A methionine on a helix of the target, a PTS EIIA type-4 domain-containing protein from Erysipelotrichaceae, lies where both helices of a 75-residue minibinder come to rest. Acidic side chains sit just beside it, and hydrophobic ones lead away toward a stretch of loop bearing phenylalanines. All structures and binding effects described here are computed, and none has been measured.

Target sequence: MIGILIIGHGHLPSGFKSALEVIMGNQPHVYTVDFPSTDTATELQKNLDEAYVCMKDYEHVIVFADLLSGSPFNAAIMKAMQEEKYHVFYGCNLGMLLDTAVKVSMEEDIDTILAQVSTIGKEQVGMFTASASEDDPFDD

Starting binder sequence: QRYSDEAVRAMVRRYISWLAREADRAVEVYRRAPPGNRRFARRYLRFVLRYLRRLYRRLVRLLRRYLARRRRRRQ

This is the structural model for those sequences.
């Protein structure tokens, strides 16, 4: 069984889960840890530790940190060094989260999921043009 | 624990409903485009509908794989 953990600054993680639930409905295997300005690094670590306890029985946990650096990402990397079941991605958008959440719900293989996350995420970032350009960002 | 069949079906129905609403919204944007913007609006519509169709096809492919795995467990 695979879990998803979204972490990041402010209320970005809970906001992502809210958006996923608009599209997909209830997401019981998606966990979030916010880092609002009122929290210290100690409070962040406490909240992360609580999430890790809630997720102890997952065989794999896919972690999405909002940015490449900062306290949320650094804490997740430290956890992944301790336990191989934690797989950390930095930089996230709703498109890659949606794709990952669907695959988790449908019990797709972990290695298949992990191999595609970054590619799918990059396809969801761009500038719309009216050009006849044939570069299609949404090719499988 | 594992998702129930009812939960997976509910998720799929909700996702498909969302895709349908997004397609309708894209068509409405196209229909309301001023004459000077119609080429831009047409490319917008094609761009969005291609994306939504890809999401739909991926969802169906994942669902078929899911159902095949469940059938295999019953054997």
């Amino acid at each position: 069984m695979i879990g998803i953990l979204i972490i990041g600054h402010g209320h970005l993680p809970s906001g992502f889960k809210s958006a996923l639930e608009v599209i997909m409905g209830n997401q019981p295997h998606v966990y979030t840890v916010d880092f609002p300005s009122t929290d210290t690094a100690t409070e962040l670590q406490k909240n992360l530790d609580e999430a890790y306890v809630c997720m102890k029985d997952y065989e794999h946990v896919i972690v999405f940190a909002d940015l490449l650096s900062g306290s949320p990402f650094n804490a997740a990397i430290m956890k992944a060094m301790q336990e191989e079941k934690y797989h950390v991605f930095y930089g996230c958008n709703l498109g890659m989260l949606l794709d990952t959440a669907v695959k988790v719900s449908m019990e797709e293989d972990i290695d298949t999921i992990l191999a595609q996350v970054s590619t799918i995420g990059k396809e969801q970032v761009g500038m719309f043009t009216a050009s006849a350009s044939e570069d299609d960002p949404f090719d499988d | 624990q594992r998702y129930s069949d009812e939960a997976v079906r509910a998720m799929v129905r909700r996702y498909i409903s969302w895709l349908a609403r997004e397609a309708d919204r894209a068509v409405e944007v196209y229909r309301r485009a001023p004459p000077g913007n119609r080429r831009f609006a047409r490319r917008y519509l094609r761009f969005v509908l291609r994306y939504l169709r890809r999401l739909y096809r991926r969802l169906v492919r994942l669902l078929r794989r899911y159902l095949a795995r469940r059938r295999r467990r019953r054997q």

That methionine is the target's M106, contacted by the binder's V8, M11, L63 and Y66. The binder's first helix also covers target I23, M24, L98 and V102, while its long, arginine-rich second helix runs from target F128 and F138 to E107 and E108. Each trial modifies the running best, initially the starting design, and every replacement is in the binder.

Trial 1 is Y51F+R54V, in the second helix. Y51 hydrogen-bonds to target Q124 and lies against F138, while R54 only grazes the target's tail. The pair is predicted to be tolerated, and the running best stands. F51 keeps the packing without the hydrogen bond, V54 makes no lasting contact, and binder R58 loses its salt bridge to target D99. The ring may matter more than its hydroxyl.

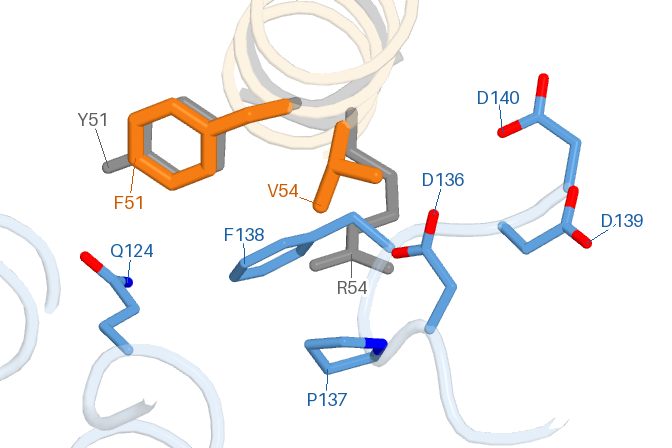
Y51F+R54V near target Q124 and F138, with old side chains gray, new ones orange and target residues blue. These views use one predicted model apiece and draw its polar contacts as dashes; the text goes by what most predictions agree on, which may be fewer bonds.

In trial 2, Q1S+F40V, the N-terminal glutamine starts with a backbone hydrogen bond to target H29, and F40 rests on target F128. Predicted affinity is essentially unchanged, so neither is kept. Both smaller residues merely brush the target, suggesting that these outlying contacts contribute little.

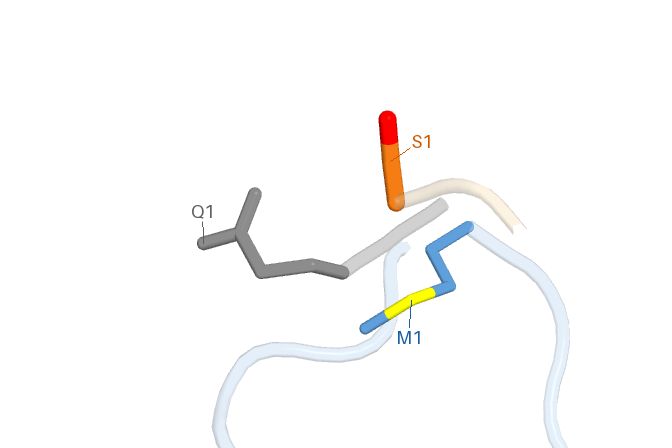
The Q1S replacement beside target M1.

Trial 3 tests Y3I in the N-terminal loop, where tyrosine lies against target P28, H29 and S105 and hydrogen-bonds to the serine. This is predicted to be tolerated but is not adopted. Isoleucine retains the packing on H29 and S105, so neither the ring nor the hydrogen bond seems essential.

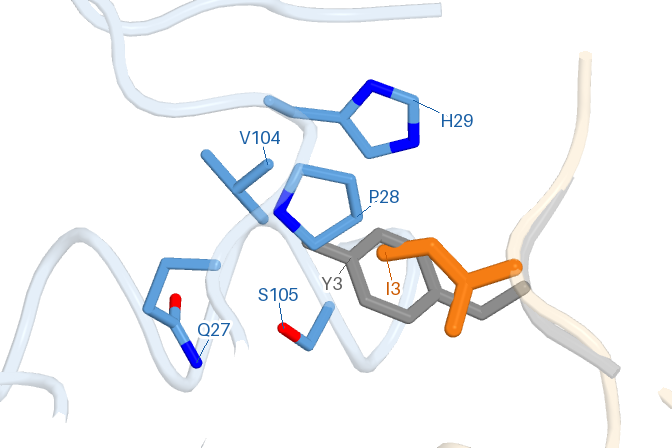
Y3I beside target P28, H29 and S105.

Trial 4 moves to the first helix with M11V+R14M. M11 reaches target M24, V102 and M106; R14 lies along target I23, M24 and G25 and hydrogen-bonds to the backbone of E21 and V22. Together the replacements are predicted to weaken binding, and they are discarded. V11 hardly reaches the target, and M14 keeps M24 and G25 but cannot form the hydrogen bonds. Poorer hydrophobic filling is a plausible cause, though the two effects cannot be separated.

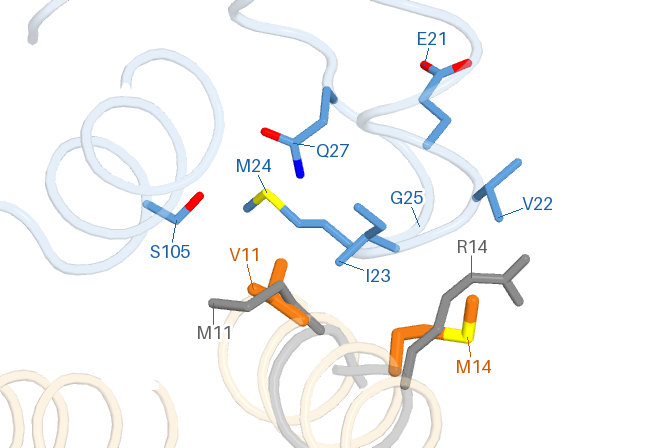
M11V+R14M with target E21 through G25, Q27 and S105.

F40Y+A68E, trial 5, changes the ring resting on target F128 and an alanine with no regular partner. The predicted effect is neutral, leaving the starting design in place. Y40 contacts both F128 and A130 of the target, while E68 stays clear of it. The extra contact apparently adds little.

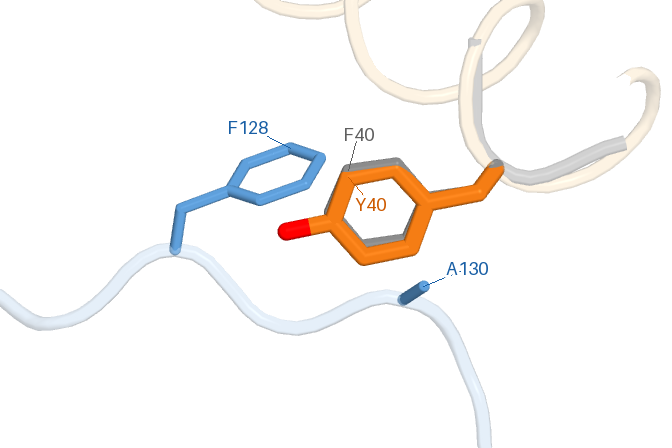
F40Y beside target F128 and A130.

Trial 6 is R61N, at a second-helix arginine that has no sustained contact with the target. Predicted binding holds level, and the running best is unchanged. Asparagine finds no partner either, as expected for a position outside the main contact surface.

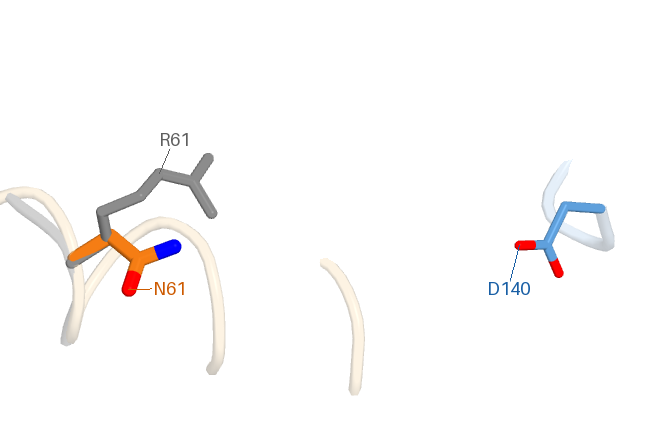
R61N, shown with target D140.

Trial 7 returns with Y3M to the tyrosine that covers target P28, H29 and S105 and hydrogen-bonds to S105. Predicted affinity increases, and this becomes the running best. M3 lies against H29 and S105, and binder M11 now also contacts S105. A flexible, unbranched side chain may settle here more easily, but isoleucine touched the same residues without a gain, so the contacts alone do not explain the difference.

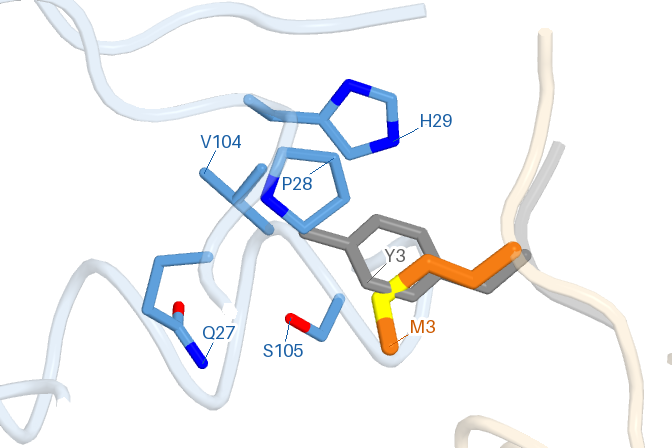
Y3M beside target P28, H29 and S105.

Trial 8, on the design now carrying M3, is Y66F+R69M. Y66 rests on target M106, and R69 hydrogen-bonds to the backbone of target M106 and E107 and forms a salt bridge with E108. The combination is predicted to be tolerated and is not retained. F66 stays on M106, while M69 simply leans on E107. The tyrosine hydroxyl looks dispensable, and neighboring arginines may cover for the lost charge.

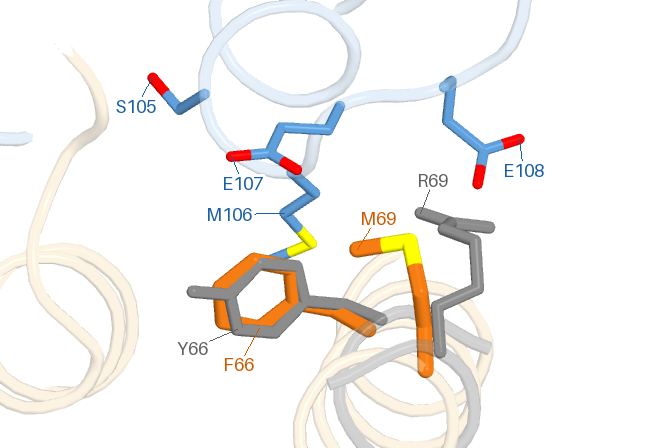
Y66F+R69M beside target M106, E107 and E108.

In trial 9, F40N+L62M, the original residues contact target F128 and A130, and target K103 and E108, respectively. There is no appreciable change in predicted affinity, so both are set aside. N40 lets go of the target, while M62 contacts V102 and K103. Binder R58 gains a salt bridge to target E123 as R69 loses its bridge to E108, so gains and losses may cancel.

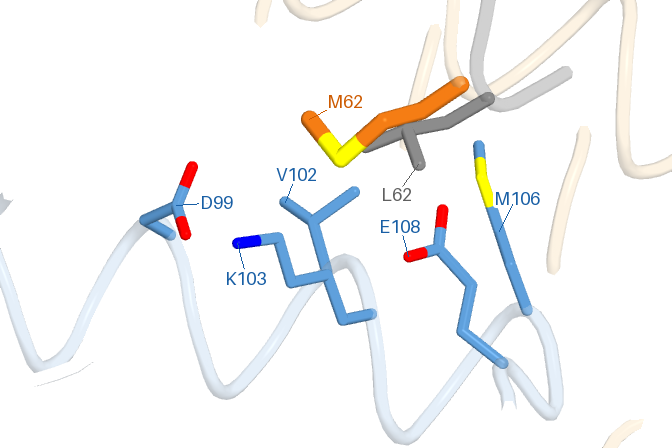
L62M among target D99, V102, K103, M106 and E108.

Trial 10 introduces R43L where arginine lies along target F128, A130 and A132. It is predicted to be tolerated, without displacing the running best. Leucine contacts only A130, and binder R54 picks up a hydrogen bond to the backbone of target F138. This loop seems able to rearrange around different side chains.

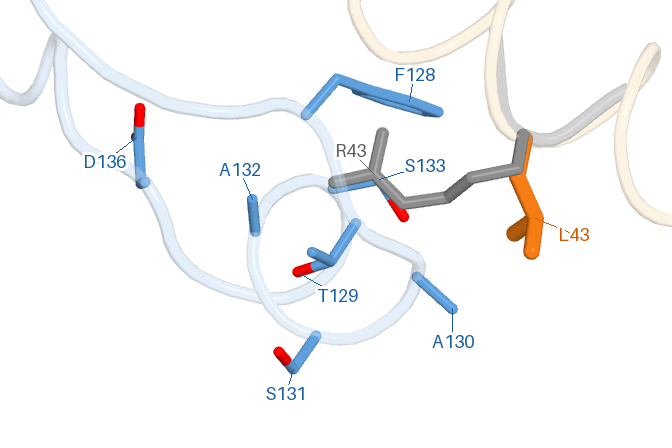
R43L along the target loop from F128 to S133.

R14L, in trial 11, replaces the arginine that hydrogen-bonds to the backbone of target E21 and V22 and lies over I23 through G25. Predicted binding stays about the same, and arginine remains. Leucine touches only M24, so the hydrogen bonds appear expendable. That shifts suspicion for trial 4 toward M11V, although that replacement is never tested alone.

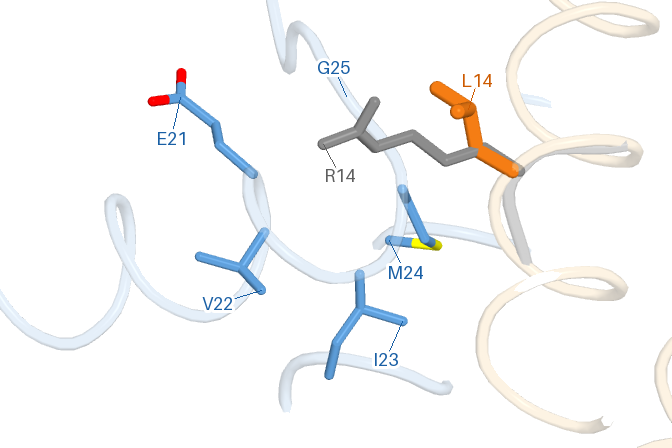
R14L beside target E21 through G25.

Trial 12 is Y66E, at the ring resting on target M106. This is predicted to be severely damaging and is rejected. Glutamate still touches M106 but brings its negative charge close to target E107. Binder L62 also loses its contacts with target K103 and E108, and R69 its salt bridge to E108. Since phenylalanine was tolerated in trial 8, the likely causes are repulsion and the loss of an aromatic cover for the methionine.

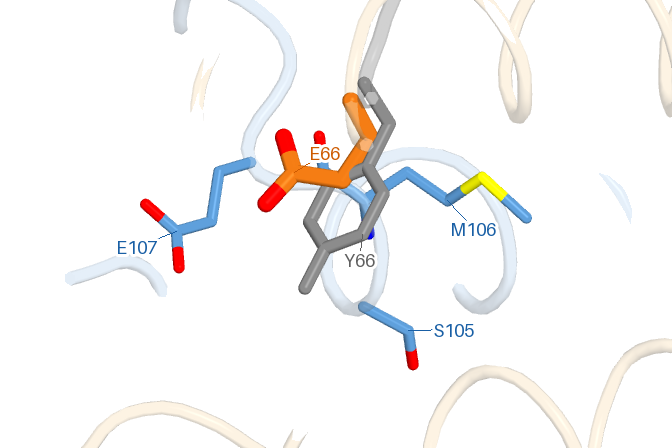
Y66E beside target S105, M106 and E107.

Trial 13 tries F47Y, at a second-helix ring that contacts target F128, P137 and F138. The replacement is predicted to be tolerated, and F47 stays. Tyrosine holds only F128, which suggests that this residue's contacts with the target's tail are worth little or are easily made up.

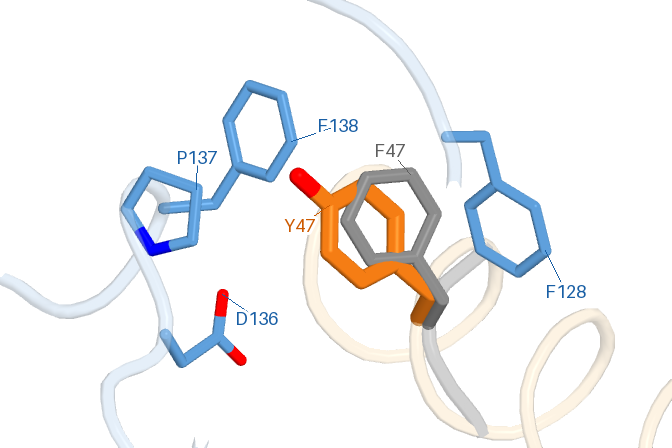
F47Y with target F128, P137 and F138.

Trial 14, R43N, revisits the arginine lying along target F128, A130 and A132. Predicted affinity scarcely moves, and the running best holds. Asparagine hydrogen-bonds to the backbone of A130, while binder R50 and R54 make new contacts with the target's tail. With leucine also accepted, position 43 appears to need neither length nor charge.

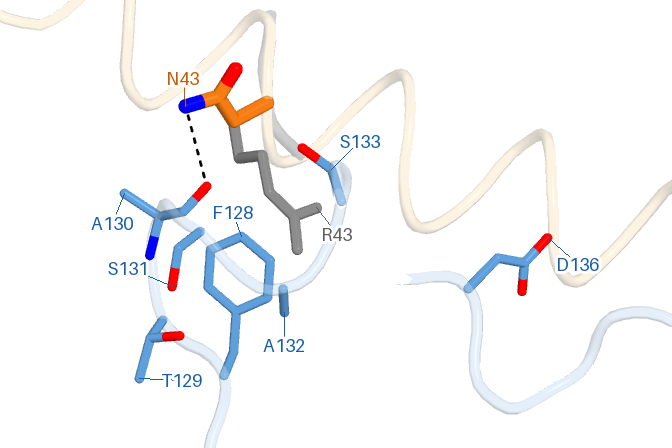
R43N along the target loop from F128 to S133.

R70Q, trial 15, alters an arginine late in the second helix that forms a salt bridge with target E107. The change is predicted to be neutral and is not carried forward. Glutamine only skims E107, but other binder arginines lie near that glutamate, probably making this bridge redundant.

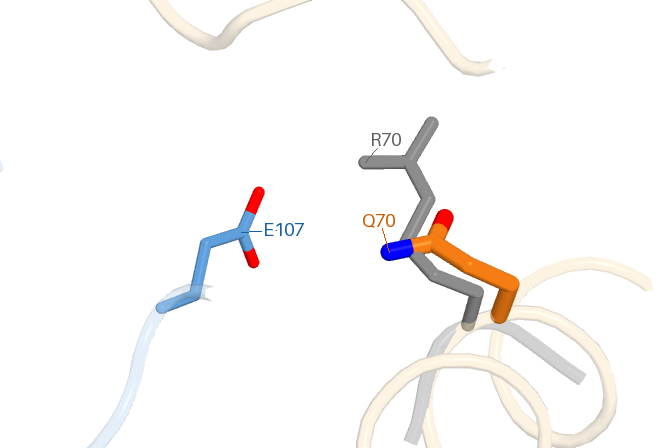
R70Q beside target E107.

Trial 16 combines Q1S+L62Y. Q1 has its backbone hydrogen bond to target H29, and L62 lies against target K103 and E108. The pair is predicted to be tolerated, and neither is adopted. Serine preserves the backbone bond, and Y62 contacts target D99, V102 and K103, hydrogen-bonding to D99. Binder R58 meanwhile switches from D99 to target E123, so the tyrosine may just be exchanging one interaction for another.

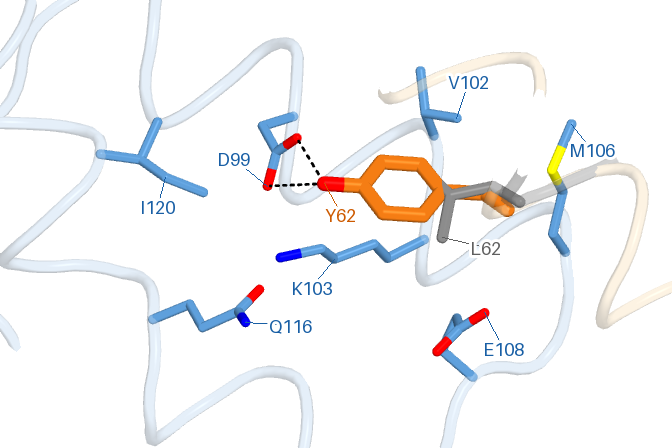
L62Y beside target D99, V102 and K103.

Trial 17 makes R2K in the N-terminal loop, where arginine lies against target E107 and forms a salt bridge with it. Predicted binding is much as before, so R2 is retained. Lysine keeps the contact without the bridge, again suggesting that E107 can spare an individual partner.

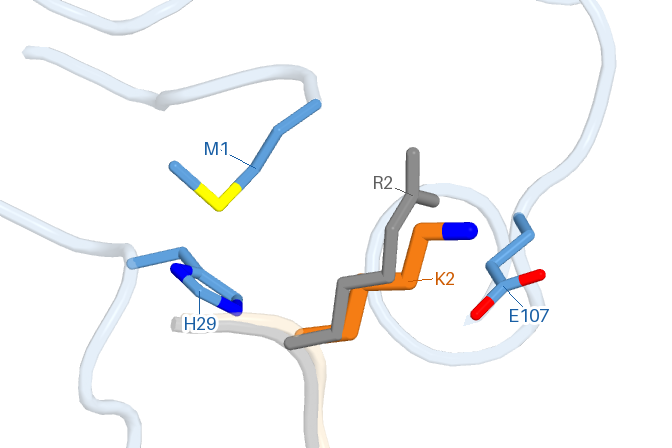
R2K with target M1, H29 and E107.

In trial 18, Y15F+L63A, the first-helix tyrosine covers target I23, M24, L98 and V102, and the second-helix leucine contacts target M106. These replacements are predicted to be tolerated, leaving the running best as it is. F15 preserves the whole hydrophobic patch, so the hydroxyl seems unnecessary. A63 scarcely reaches M106, implying that leucine was contributing modestly there.

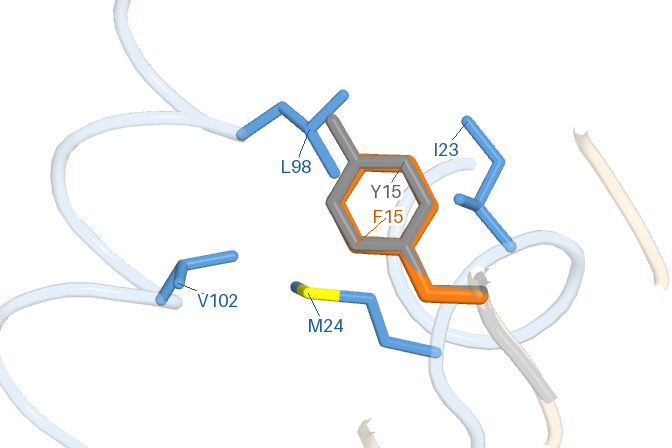
Y15F against target I23, M24, L98 and V102.

Trial 19 is L62D+L63Y, changing adjacent leucines that contact target K103 and E108, and target M106, respectively. The pair is predicted to strengthen binding and becomes the running best. D62 forms a salt bridge with K103, despite lying near the like-charged target D99, and Y63 rests on M106. Binder L59 and M11 gain contacts with target V102, and R58 moves from D99 to target E123. Charge pairing and a broader cover for the methionine could both help, but neither replacement is tested alone.

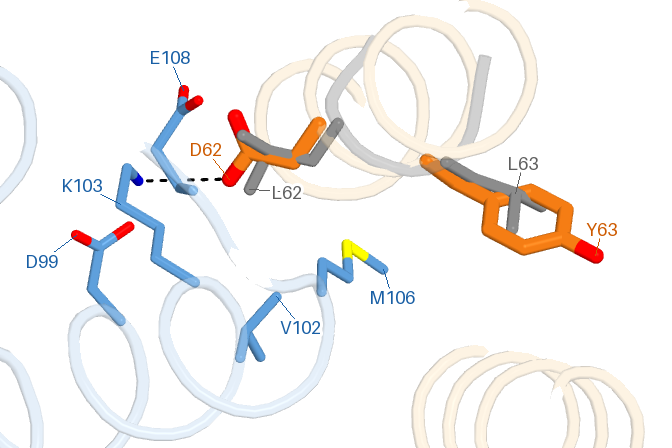
L62D+L63Y beside target D99, V102, K103, M106 and E108.

The best design overall therefore carries Y3M+L62D+L63Y. Its predicted affinity is far higher than that of the start, and its interface is modelled with confidence.

Final binder sequence: QRMSDEAVRAMVRRYISWLAREADRAVEVYRRAPPGNRRFARRYLRFVLRYLRRLYRRLVRDYRRYLARRRRRRQ

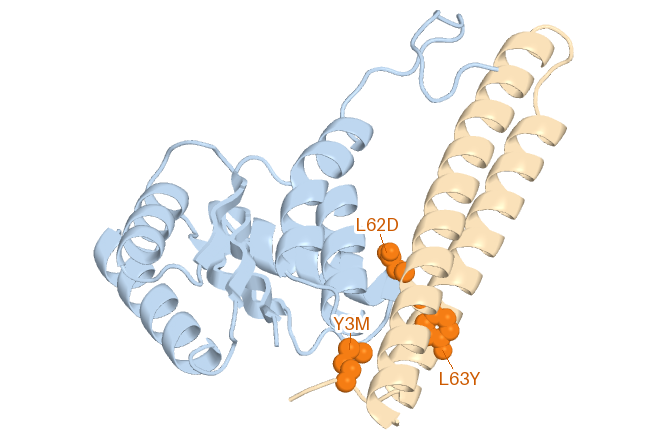
The final complex, with the target pale blue, the binder pale orange and side chains that differ from the start as orange spheres.

For this target, the predictions favor hydrophobic coverage of M106 and the neighboring surface formed by I23, M24, L98 and V102. Binder position 66 appears to want an aromatic ring over M106, either tyrosine or phenylalanine. The best design also has a long hydrophobic side chain at 11 and a ring at 15. Methionine is favored over tyrosine or isoleucine at 3, beside target H29 and S105. Aspartate at 62, facing target K103, and tyrosine at 63, on M106, are favored as a pair.

The edges look more forgiving. Binder positions 40, 43, 47 and 51, near the target's C-terminal loop, accept replacements with little predicted effect. Arginines complement target E107 and E108, although none of those salt bridges that were tested appears indispensable. What the predictions disfavor most is an acidic residue at binder position 66, next to target E107, followed by shortening position 11 while also replacing the arginine at 14.